# Reshaping a nanobody's interface with TsaE

The target is the tRNA threonylcarbamoyladenosine biosynthesis protein TsaE from Mucispirillum: MKSEYILKTEEDTKNMAKEIAFDIKNKIIFLNGEIGAGKTTFTKYLVEAFGLKDEVCSPTFALENRYETENGLIIHFDLYRLKSEEELDMIGFYDTLKENATILIEWADKFNIEKYIKKYNIISFKIEDNNIRAVTIK

The starting nanobody, numbered sequentially along its chain, is: QVQLVETGGGLVQPGGSLRLSCTASGFTVSDYHMTWYRQAPGKQRELVAVILTVNDKTNYTDSVRGRFTISRDNTKNMVYLQMNSLKPEDTAVYYCNVMGEDSWGQGTQVTVSS

The predicted pose of the binder on its target:
Amino acid sequence: MKSEYILKTEEDTKNMAKEIAFDIKNKIIFLNGEIGAGKTTFTKYLVEAFGLKDEVCSPTFALENRYETENGLIIHFDLYRLKSEEELDMIGFYDTLKENATILIEWADKFNIEKYIKKYNIISFKIEDNNIRAVTIK
Amino acid sequence: QVQLVETGGGLVQPGGSLRLSCTASGFTVSDYHMTWYRQAPGKQRELVAVILTVNDKTNYTDSVRGRFTISRDNTKNMVYLQMNSLKPEDTAVYYCNVMGEDSWGQGTQVTVSS
Repeated sequence: MKSEYILKTEEDTKNMAKEIAFDIKNKIIFLNGEIGAGKTTFTKYLVEAFGLKDEVCSPTFALENRYETENGLIIHFDLYRLKSEEELDMIGFYDTLKENATILIEWADKFNIEKYIKKYNIISFKIEDNNIRAVTIK
Repeated sequence: QVQLVETGGGLVQPGGSLRLSCTASGFTVSDYHMTWYRQAPGKQRELVAVILTVNDKTNYTDSVRGRFTISRDNTKNMVYLQMNSLKPEDTAVYYCNVMGEDSWGQGTQVTVSS
């Protein structure tokens, strides 16, 4: 898995998702980046690369989405709208992190969750000039 | 237009029961984690119960666990809170909402006193 990517087109995002899918399978991934930086597009192509079986419609306020795929379960969290750590506990967030799944977490730095997660990777999307996206993977 | 209307509150003696209802319009309750919050006079609004989209799993704060039951009726687009064994400390205005949403209805008053 490369540590850096430059994405000039949406096809580049699709190709990156395919390339890293095996390496991030069953891992916890923090997705960093501002709104519009490509996190949603990446998630879509990652789910496709895993072999989506059943589409789960994501409403406007989706906190947690689950995708059944040929290569396992993908769980996507967006923590932006949560108000407190109590709400995070009430949805069983930390128990869900123990599931055998590839787990994507947007806005992971909103609460200090990293002190309860021993192993995770970070994929950071940065908007550059001319609609280019710089991606780093740590 | 998204709206949530809470009903079913009232005055009840300690040990009594009430069933709160939440009527949703403008969205489908089965698509969201639905919640009940409460706010006692002079206190911050606090989460009471949640019903998750995944298998309708429920969770509760410790102060109400075993006494309150959240449920929903997807055919009527409604969420309920069955409150049993009520205590004076349960006195509050109760609100239903989509988890993470900052817009609130008027709520419904529950008063538990002898």

All structures and binding outcomes here are computer predictions, not measurements.

## The CDR loops and the target helix at Met90

The first step is F27W+L52I+G100A+D102E. The binder's Phe27 has no stable contact, Leu52 rests on target Ile91, Gly100 grazes target Arg81, Lys83 and Glu87, and Asp102 forms a salt bridge with that lysine. In the prediction, the set seems to enhance affinity, and it becomes the current lead. Trp27 stays free, Ile52 keeps Ile91, and Ala100 and Glu102 only brush the target. The Lys83 bridge disappears, but binder Lys57 pairs with target Asp95. No single mutation can take the credit.

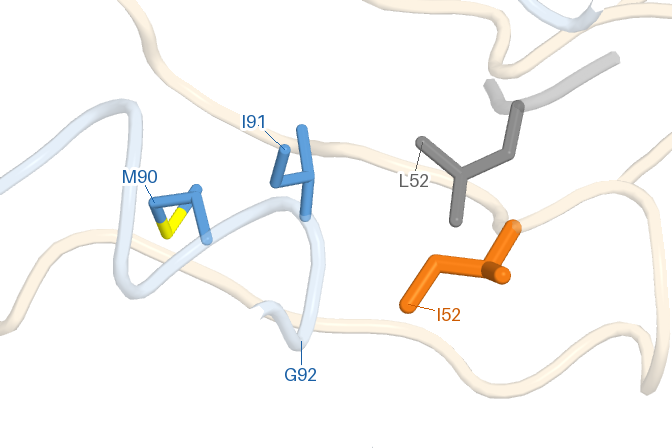
L52I beside target Met90, Ile91 and Gly92, with the old side chain gray, the new one orange and target residues blue. Each close-up shows one of several predicted models, with close polar atoms joined by dashes; only those that persist from model to model count as bonds in the text.

N59D changes an asparagine that lies against target Met90 and hydrogen-bonds to its backbone. When it is modeled, the complex is greatly destabilized. No reliable pose emerges. Aspartate is similar in size but cannot donate a hydrogen bond, and its charge may be unwelcome near target Asp89.

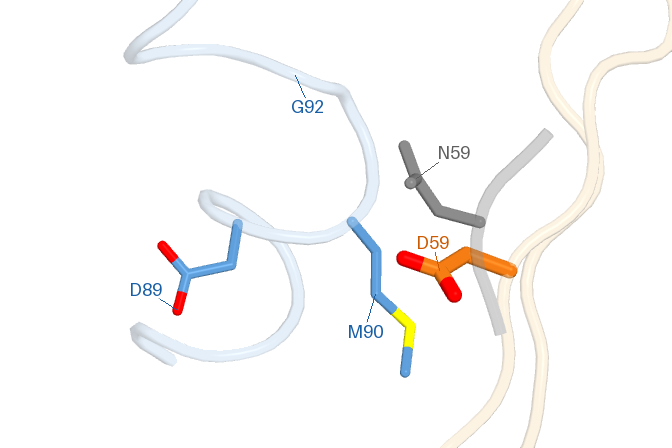
N59D with target Asp89, Met90 and Gly92.

In D31S+I52V+A100P+E101L, only Ile52 starts with a firm contact, on target Ile91. Applied to the current lead, the set is predicted to be about binding-neutral and is not kept. Val52 still meets Ile91, Pro100 settles against target Arg81 and Leu82, and Glu102 bridges to target Lys83. The added contacts bring no evident benefit.

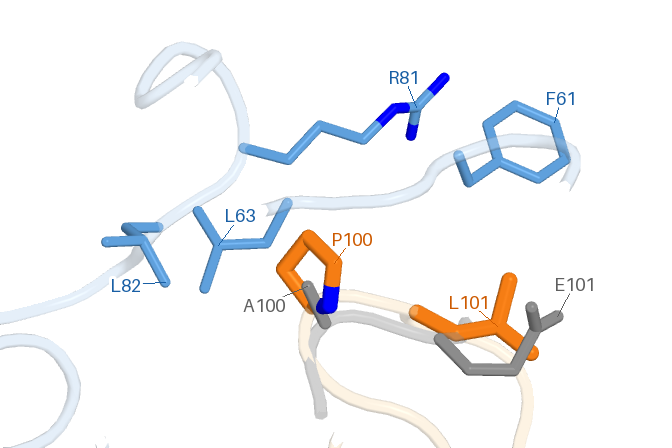
A100P+E101L with target Phe61, Leu63, Arg81 and Leu82.

W27L+V54G replaces an unengaged tryptophan and a valine resting on target Arg66. Little or no effect on affinity is expected, and the current lead stands. Neither new residue holds a contact and the Lys57 bridge is lost, suggesting that this bridge and the Arg66 contact are dispensable.

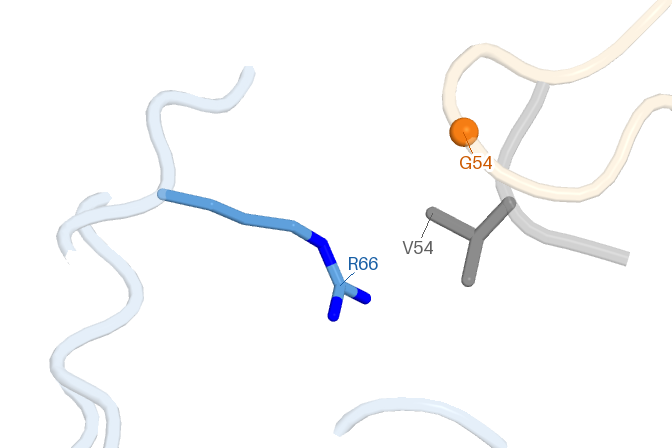
V54G with target Arg66.

## CDR1, CDR3 and the target loop at Phe61

Y32Q replaces a tyrosine that skims target Ser58, Pro59 and Thr60. This variant is predicted to bind better and becomes the current lead. Gln32 merely grazes Ser58, so the contacts leave the gain unexplained.

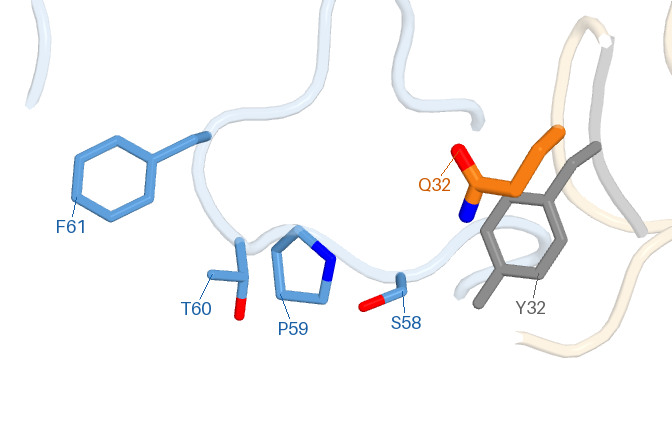
Y32Q with target Ser58, Pro59, Thr60 and Phe61.

W27F+D31S alters two light contacts, Trp27 with target Thr60 and Asp31 with target Val56 and Cys57. The pair seems to enhance computed affinity and is carried forward. Ser31 is free, while Phe27 and framework Val2 cover target Pro59 and Phe61, and binder Glu101 joins them on Phe61. Framework contacts with target Glu87 lapse, as does Val54's with Arg66. The smaller ring may fit this loop better, but Phe27 made no stable contact in the starting design, so its surroundings probably matter.

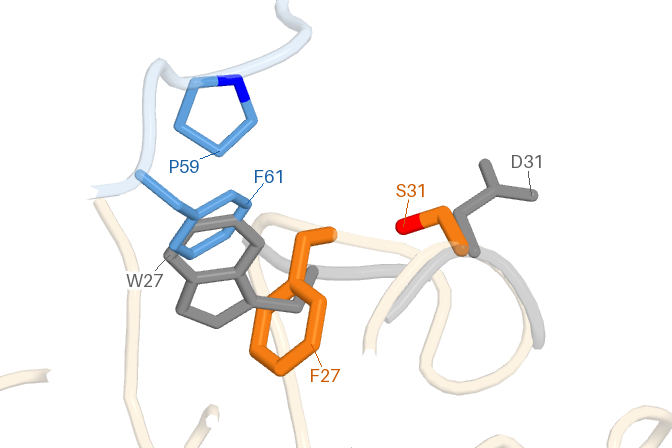
W27F+D31S near target Pro59 and Phe61, with the old binder laid onto the new pose.

Next comes Q32W+N59F+A100Q+E102Q. Gln32 now lies on target Phe61, Asn59 holds target Met90, Ala100 makes only glancing contacts, and Glu102 bridges to target Arg81. When the set is modeled, the complex is severely destabilized, with no dependable pose. Losing Asn59 is a likely cause, though the lost charge and added bulk could contribute.

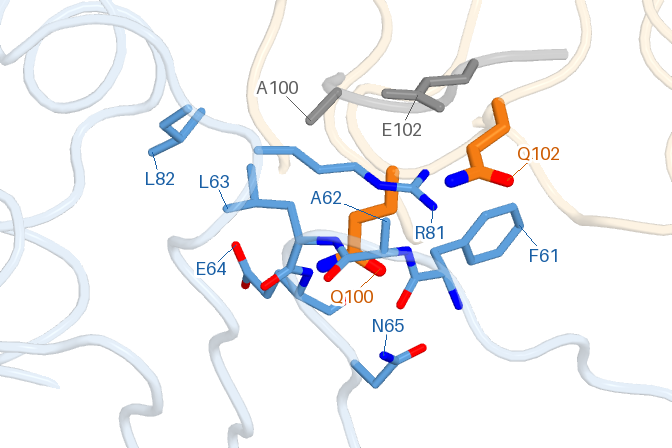
A100Q+E102Q near target Ala62, Leu63, Arg81 and Leu82, with the variant laid onto the earlier pose.

V98L+E101H changes two CDR3 residues that press on target Phe61, with Glu101 also hydrogen-bonding to the backbone of target Ala62. Applied to the current lead, the pair disfavors predicted binding. Leu98 shifts to target Pro59, His101 only brushes target Thr60, and the binder's Val2, Phe27 and Gln32 all leave Phe61. The cluster around that ring appears to come apart.

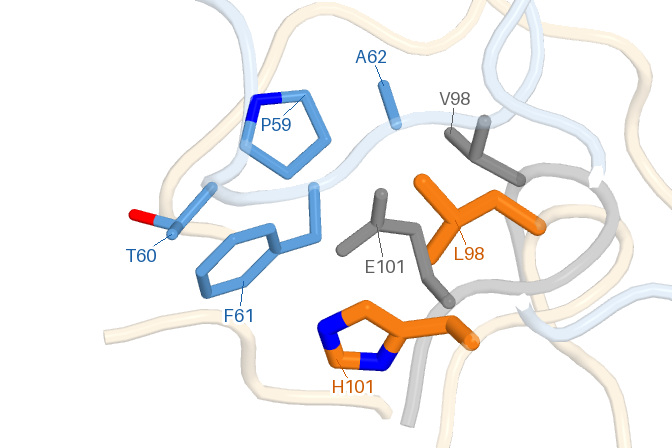
V98L+E101H with target Pro59, Thr60, Phe61 and Ala62.

Q32T shortens a side chain that reaches target Phe61. The expected effect on affinity is detrimental. Thr32 just grazes target Ser58, and binder Val2 also loses Phe61. A short, branched residue probably cannot span the gap, and contacts gained elsewhere do not compensate.

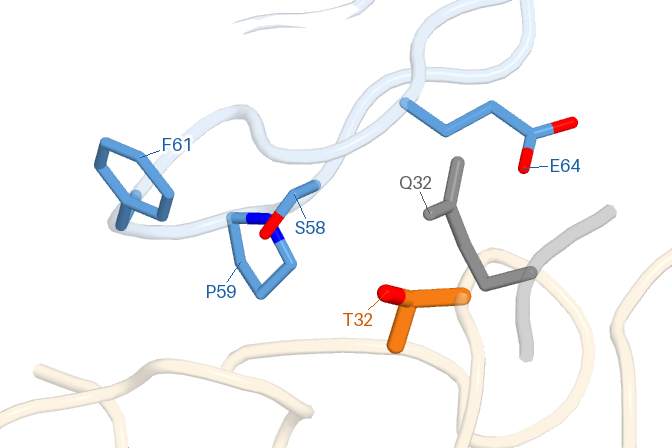
Q32T with target Ser58, Pro59, Phe61 and Glu64.

E101I puts a hydrophobic residue where glutamate meets target Phe61 and the Ala62 backbone. For this variant, the modeled interface binds worse. Ile101 keeps Phe61 but cannot make the side-chain hydrogen bond, which suggests that the polar tip matters. The binder's Val2, Lys57 and Glu102 each lose a contact too.

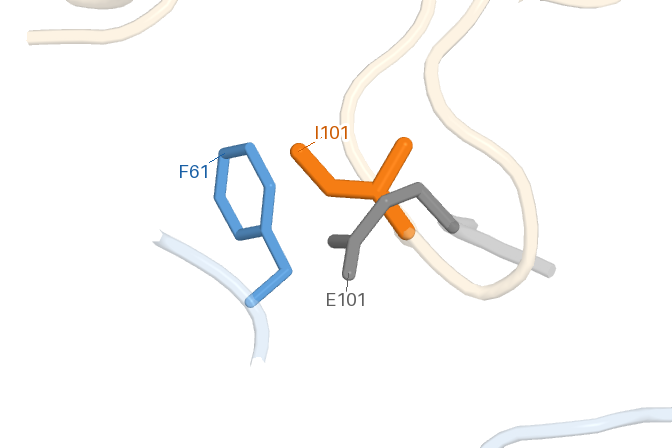
E101I with target Phe61, the old binder laid onto the new pose.

## The target strand at Glu64 and Arg66

In Q32I+T53W, Gln32 starts on target Phe61, and Thr53 of CDR2 lightly touches target Glu64 and Arg66. The pair seems to diminish predicted affinity. Ile32 meets target Ser58 and Phe61, and Trp53 spreads over target Val56, Glu64 and Arg66, but the binder's Val2, Lys57 and Met99 each give up a contact. The extra bulk may nudge the nanobody out of position.

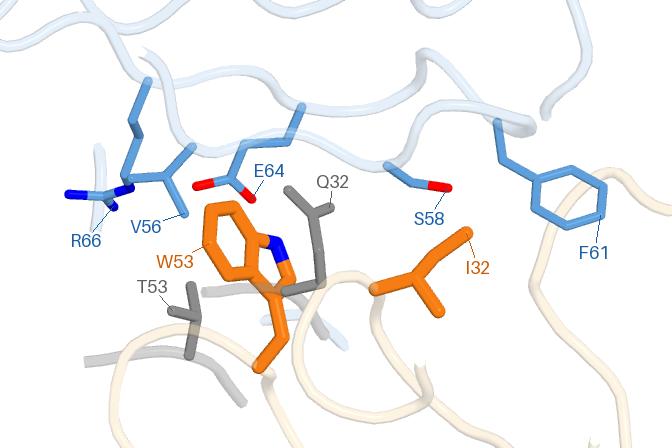
Q32I+T53W with target Val56, Ser58, Phe61, Glu64 and Arg66.

Q32Y+H33F changes the same glutamine and its CDR1 neighbor, which hydrogen-bonds to target Glu64 and leans on target Ile91. When the pair is modeled, the complex is destabilized. Tyr32 covers target Phe61 and Ala62 while binder Val2 and Phe27 lose Phe61. Phe33 meets target Leu63, Glu64 and Ile91 without the hydrogen bond. Either loss could be responsible.

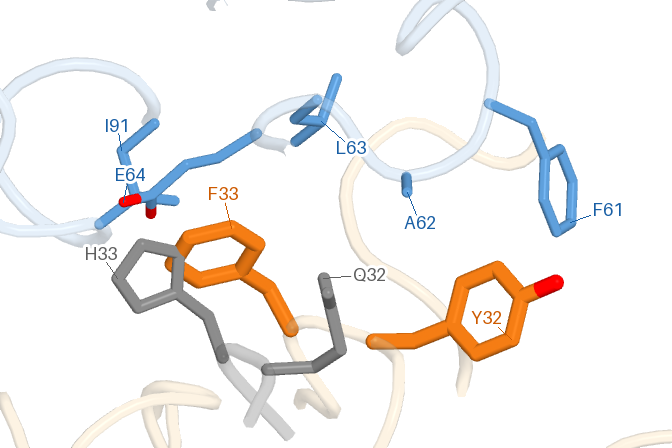
Q32Y+H33F with target Phe61, Ala62, Leu63, Glu64 and Ile91.

## Around target Met90 and Ile91

N59Y+V98T replaces the asparagine on target Met90 and the valine on target Phe61. Applied to the current lead, it strongly disfavors computed binding, leaving no trustworthy pose. Tyrosine probably cannot reproduce the short link to the Met90 backbone, although a polar threonine beside Phe61 may also cost something.

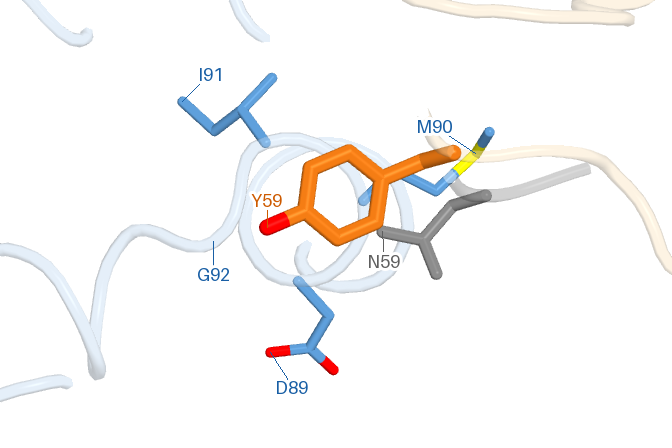
N59Y with target Asp89, Met90, Ile91 and Gly92.

F27I+Q32R+V54T+N59W alters two partners of target Phe61, a valine skimming target Arg66, and the asparagine on target Met90. The expected effect on affinity is highly detrimental, and the binder cannot be placed with confidence. These mutations cannot be separated, but every variant lacking Asn59 has behaved this way.

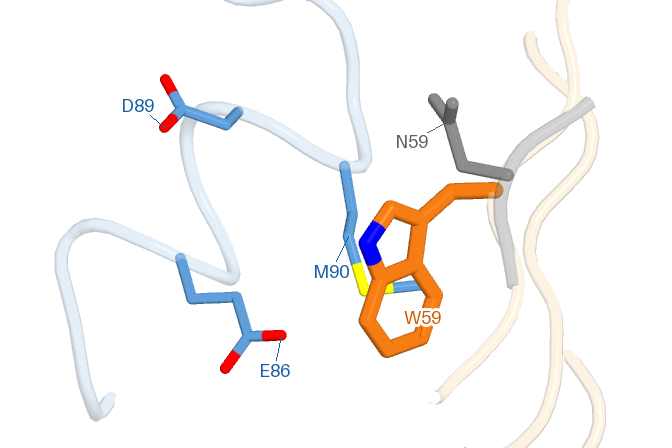
N59W near target Glu86, Asp89 and Met90, with the variant laid onto the earlier pose.

I52Q puts an amide in place of the CDR2 isoleucine resting on target Ile91. For this variant, the interface is predicted to bind better, making it the current lead. Gln52 keeps Ile91 and adds a hydrogen bond to the target's Met90 backbone, while binder Val54 regains Arg66. Glutamine's carbon stem probably preserves the packing as its tip supplies a second anchor alongside Asn59.

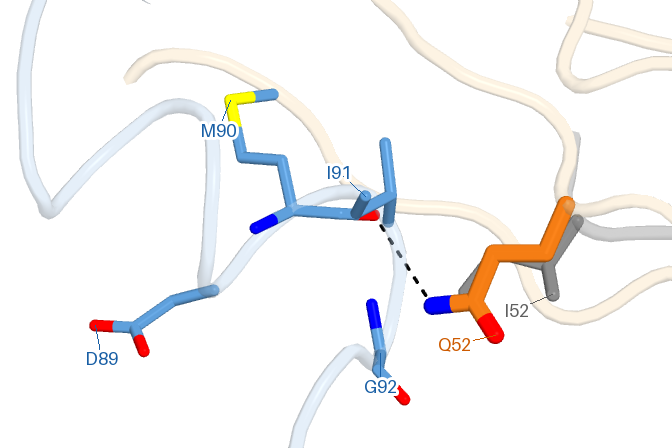
I52Q with target Asp89, Met90, Ile91 and Gly92.

H33S removes the ring that bonds to target Glu64 and leans on target Ile91. It seems to diminish modeled affinity. Ser33 scarcely reaches either partner and is probably too short. New hydrogen bonds from binder Gln32 and Thr53 do not make up the difference.

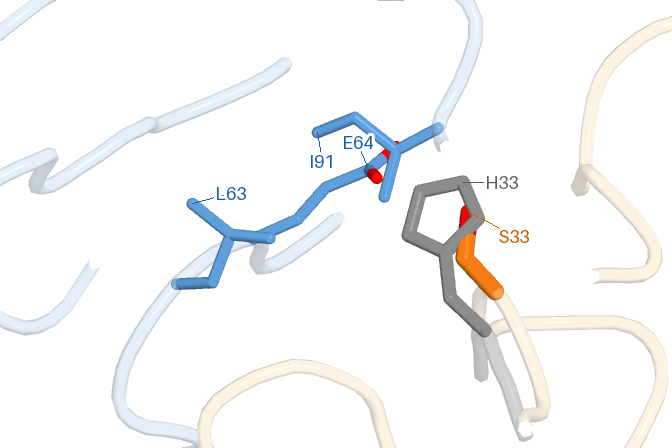
H33S with target Leu63, Glu64 and Ile91.

Q52L restores the starting leucine where glutamine contacts target Ile91 and the Met90 backbone. When it is modeled, the complex is greatly destabilized. Leu52 lies against target Ile91 and Gly92, but the hydrogen bond is gone, and binder His33 leaves Ile91 and bonds to target Thr96. Hydrophobic contact alone appears to be a poor substitute for the amide.

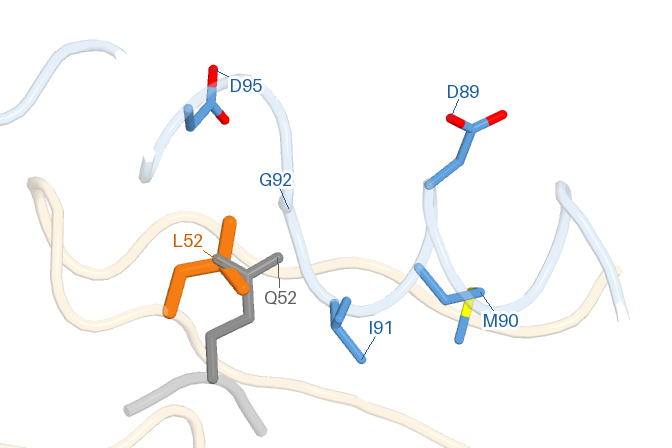
Q52L with target Asp89, Met90, Ile91, Gly92 and Asp95.

## The whole interface

The best design carries D31S+Y32Q+L52Q+G100A+D102E, has a confidently modeled interface, and is predicted to bind far better than the start: QVQLVETGGGLVQPGGSLRLSCTASGFTVSSQHMTWYRQAPGKQRELVAVIQTVNDKTNYTDSVRGRFTISRDNTKNMVYLQMNSLKPEDTAVYYCNVMAEESWGQGTQVTVSS

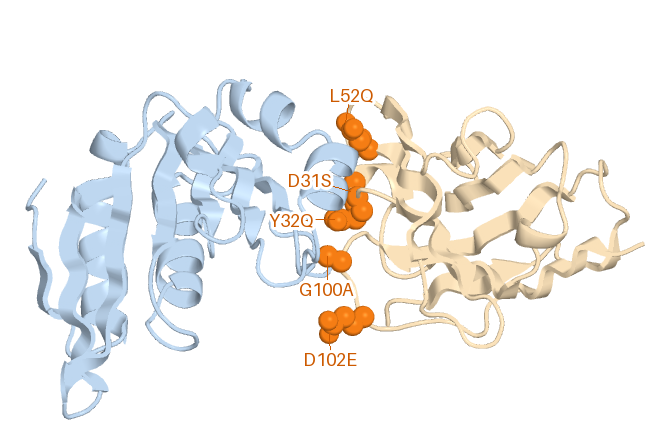
The final complex, with the target pale blue, the binder pale orange and side chains that differ from the start as orange spheres.

Against TsaE, the predictions most strongly favor two binder amides, Asn59 and Gln52, hydrogen-bonded to the backbone of target Met90, with the binder's Leu47 and Val50 providing hydrophobic packing on that methionine. They also favor binder His33, which spans target Glu64 and Ile91.

Target Phe61 is best surrounded by the binder's nonpolar Val2, Phe27 and Val98 and its long, polar Gln32 and Glu101, the last also bonding to the target's Ala62 backbone. Binder Met99 adds packing on target Leu63, Glu87 and Ile91. Salt bridges from Lys57 to target Asp95 and from Glu102 to target Arg81 complete the site, though their value is less certain.

The predictions argue against replacing Asn59, shortening residue 32 or 33, putting hydrophobic side chains at 52 or 101, and adding bulk that gains local contacts at the expense of the cluster on target Pro59 and Phe61.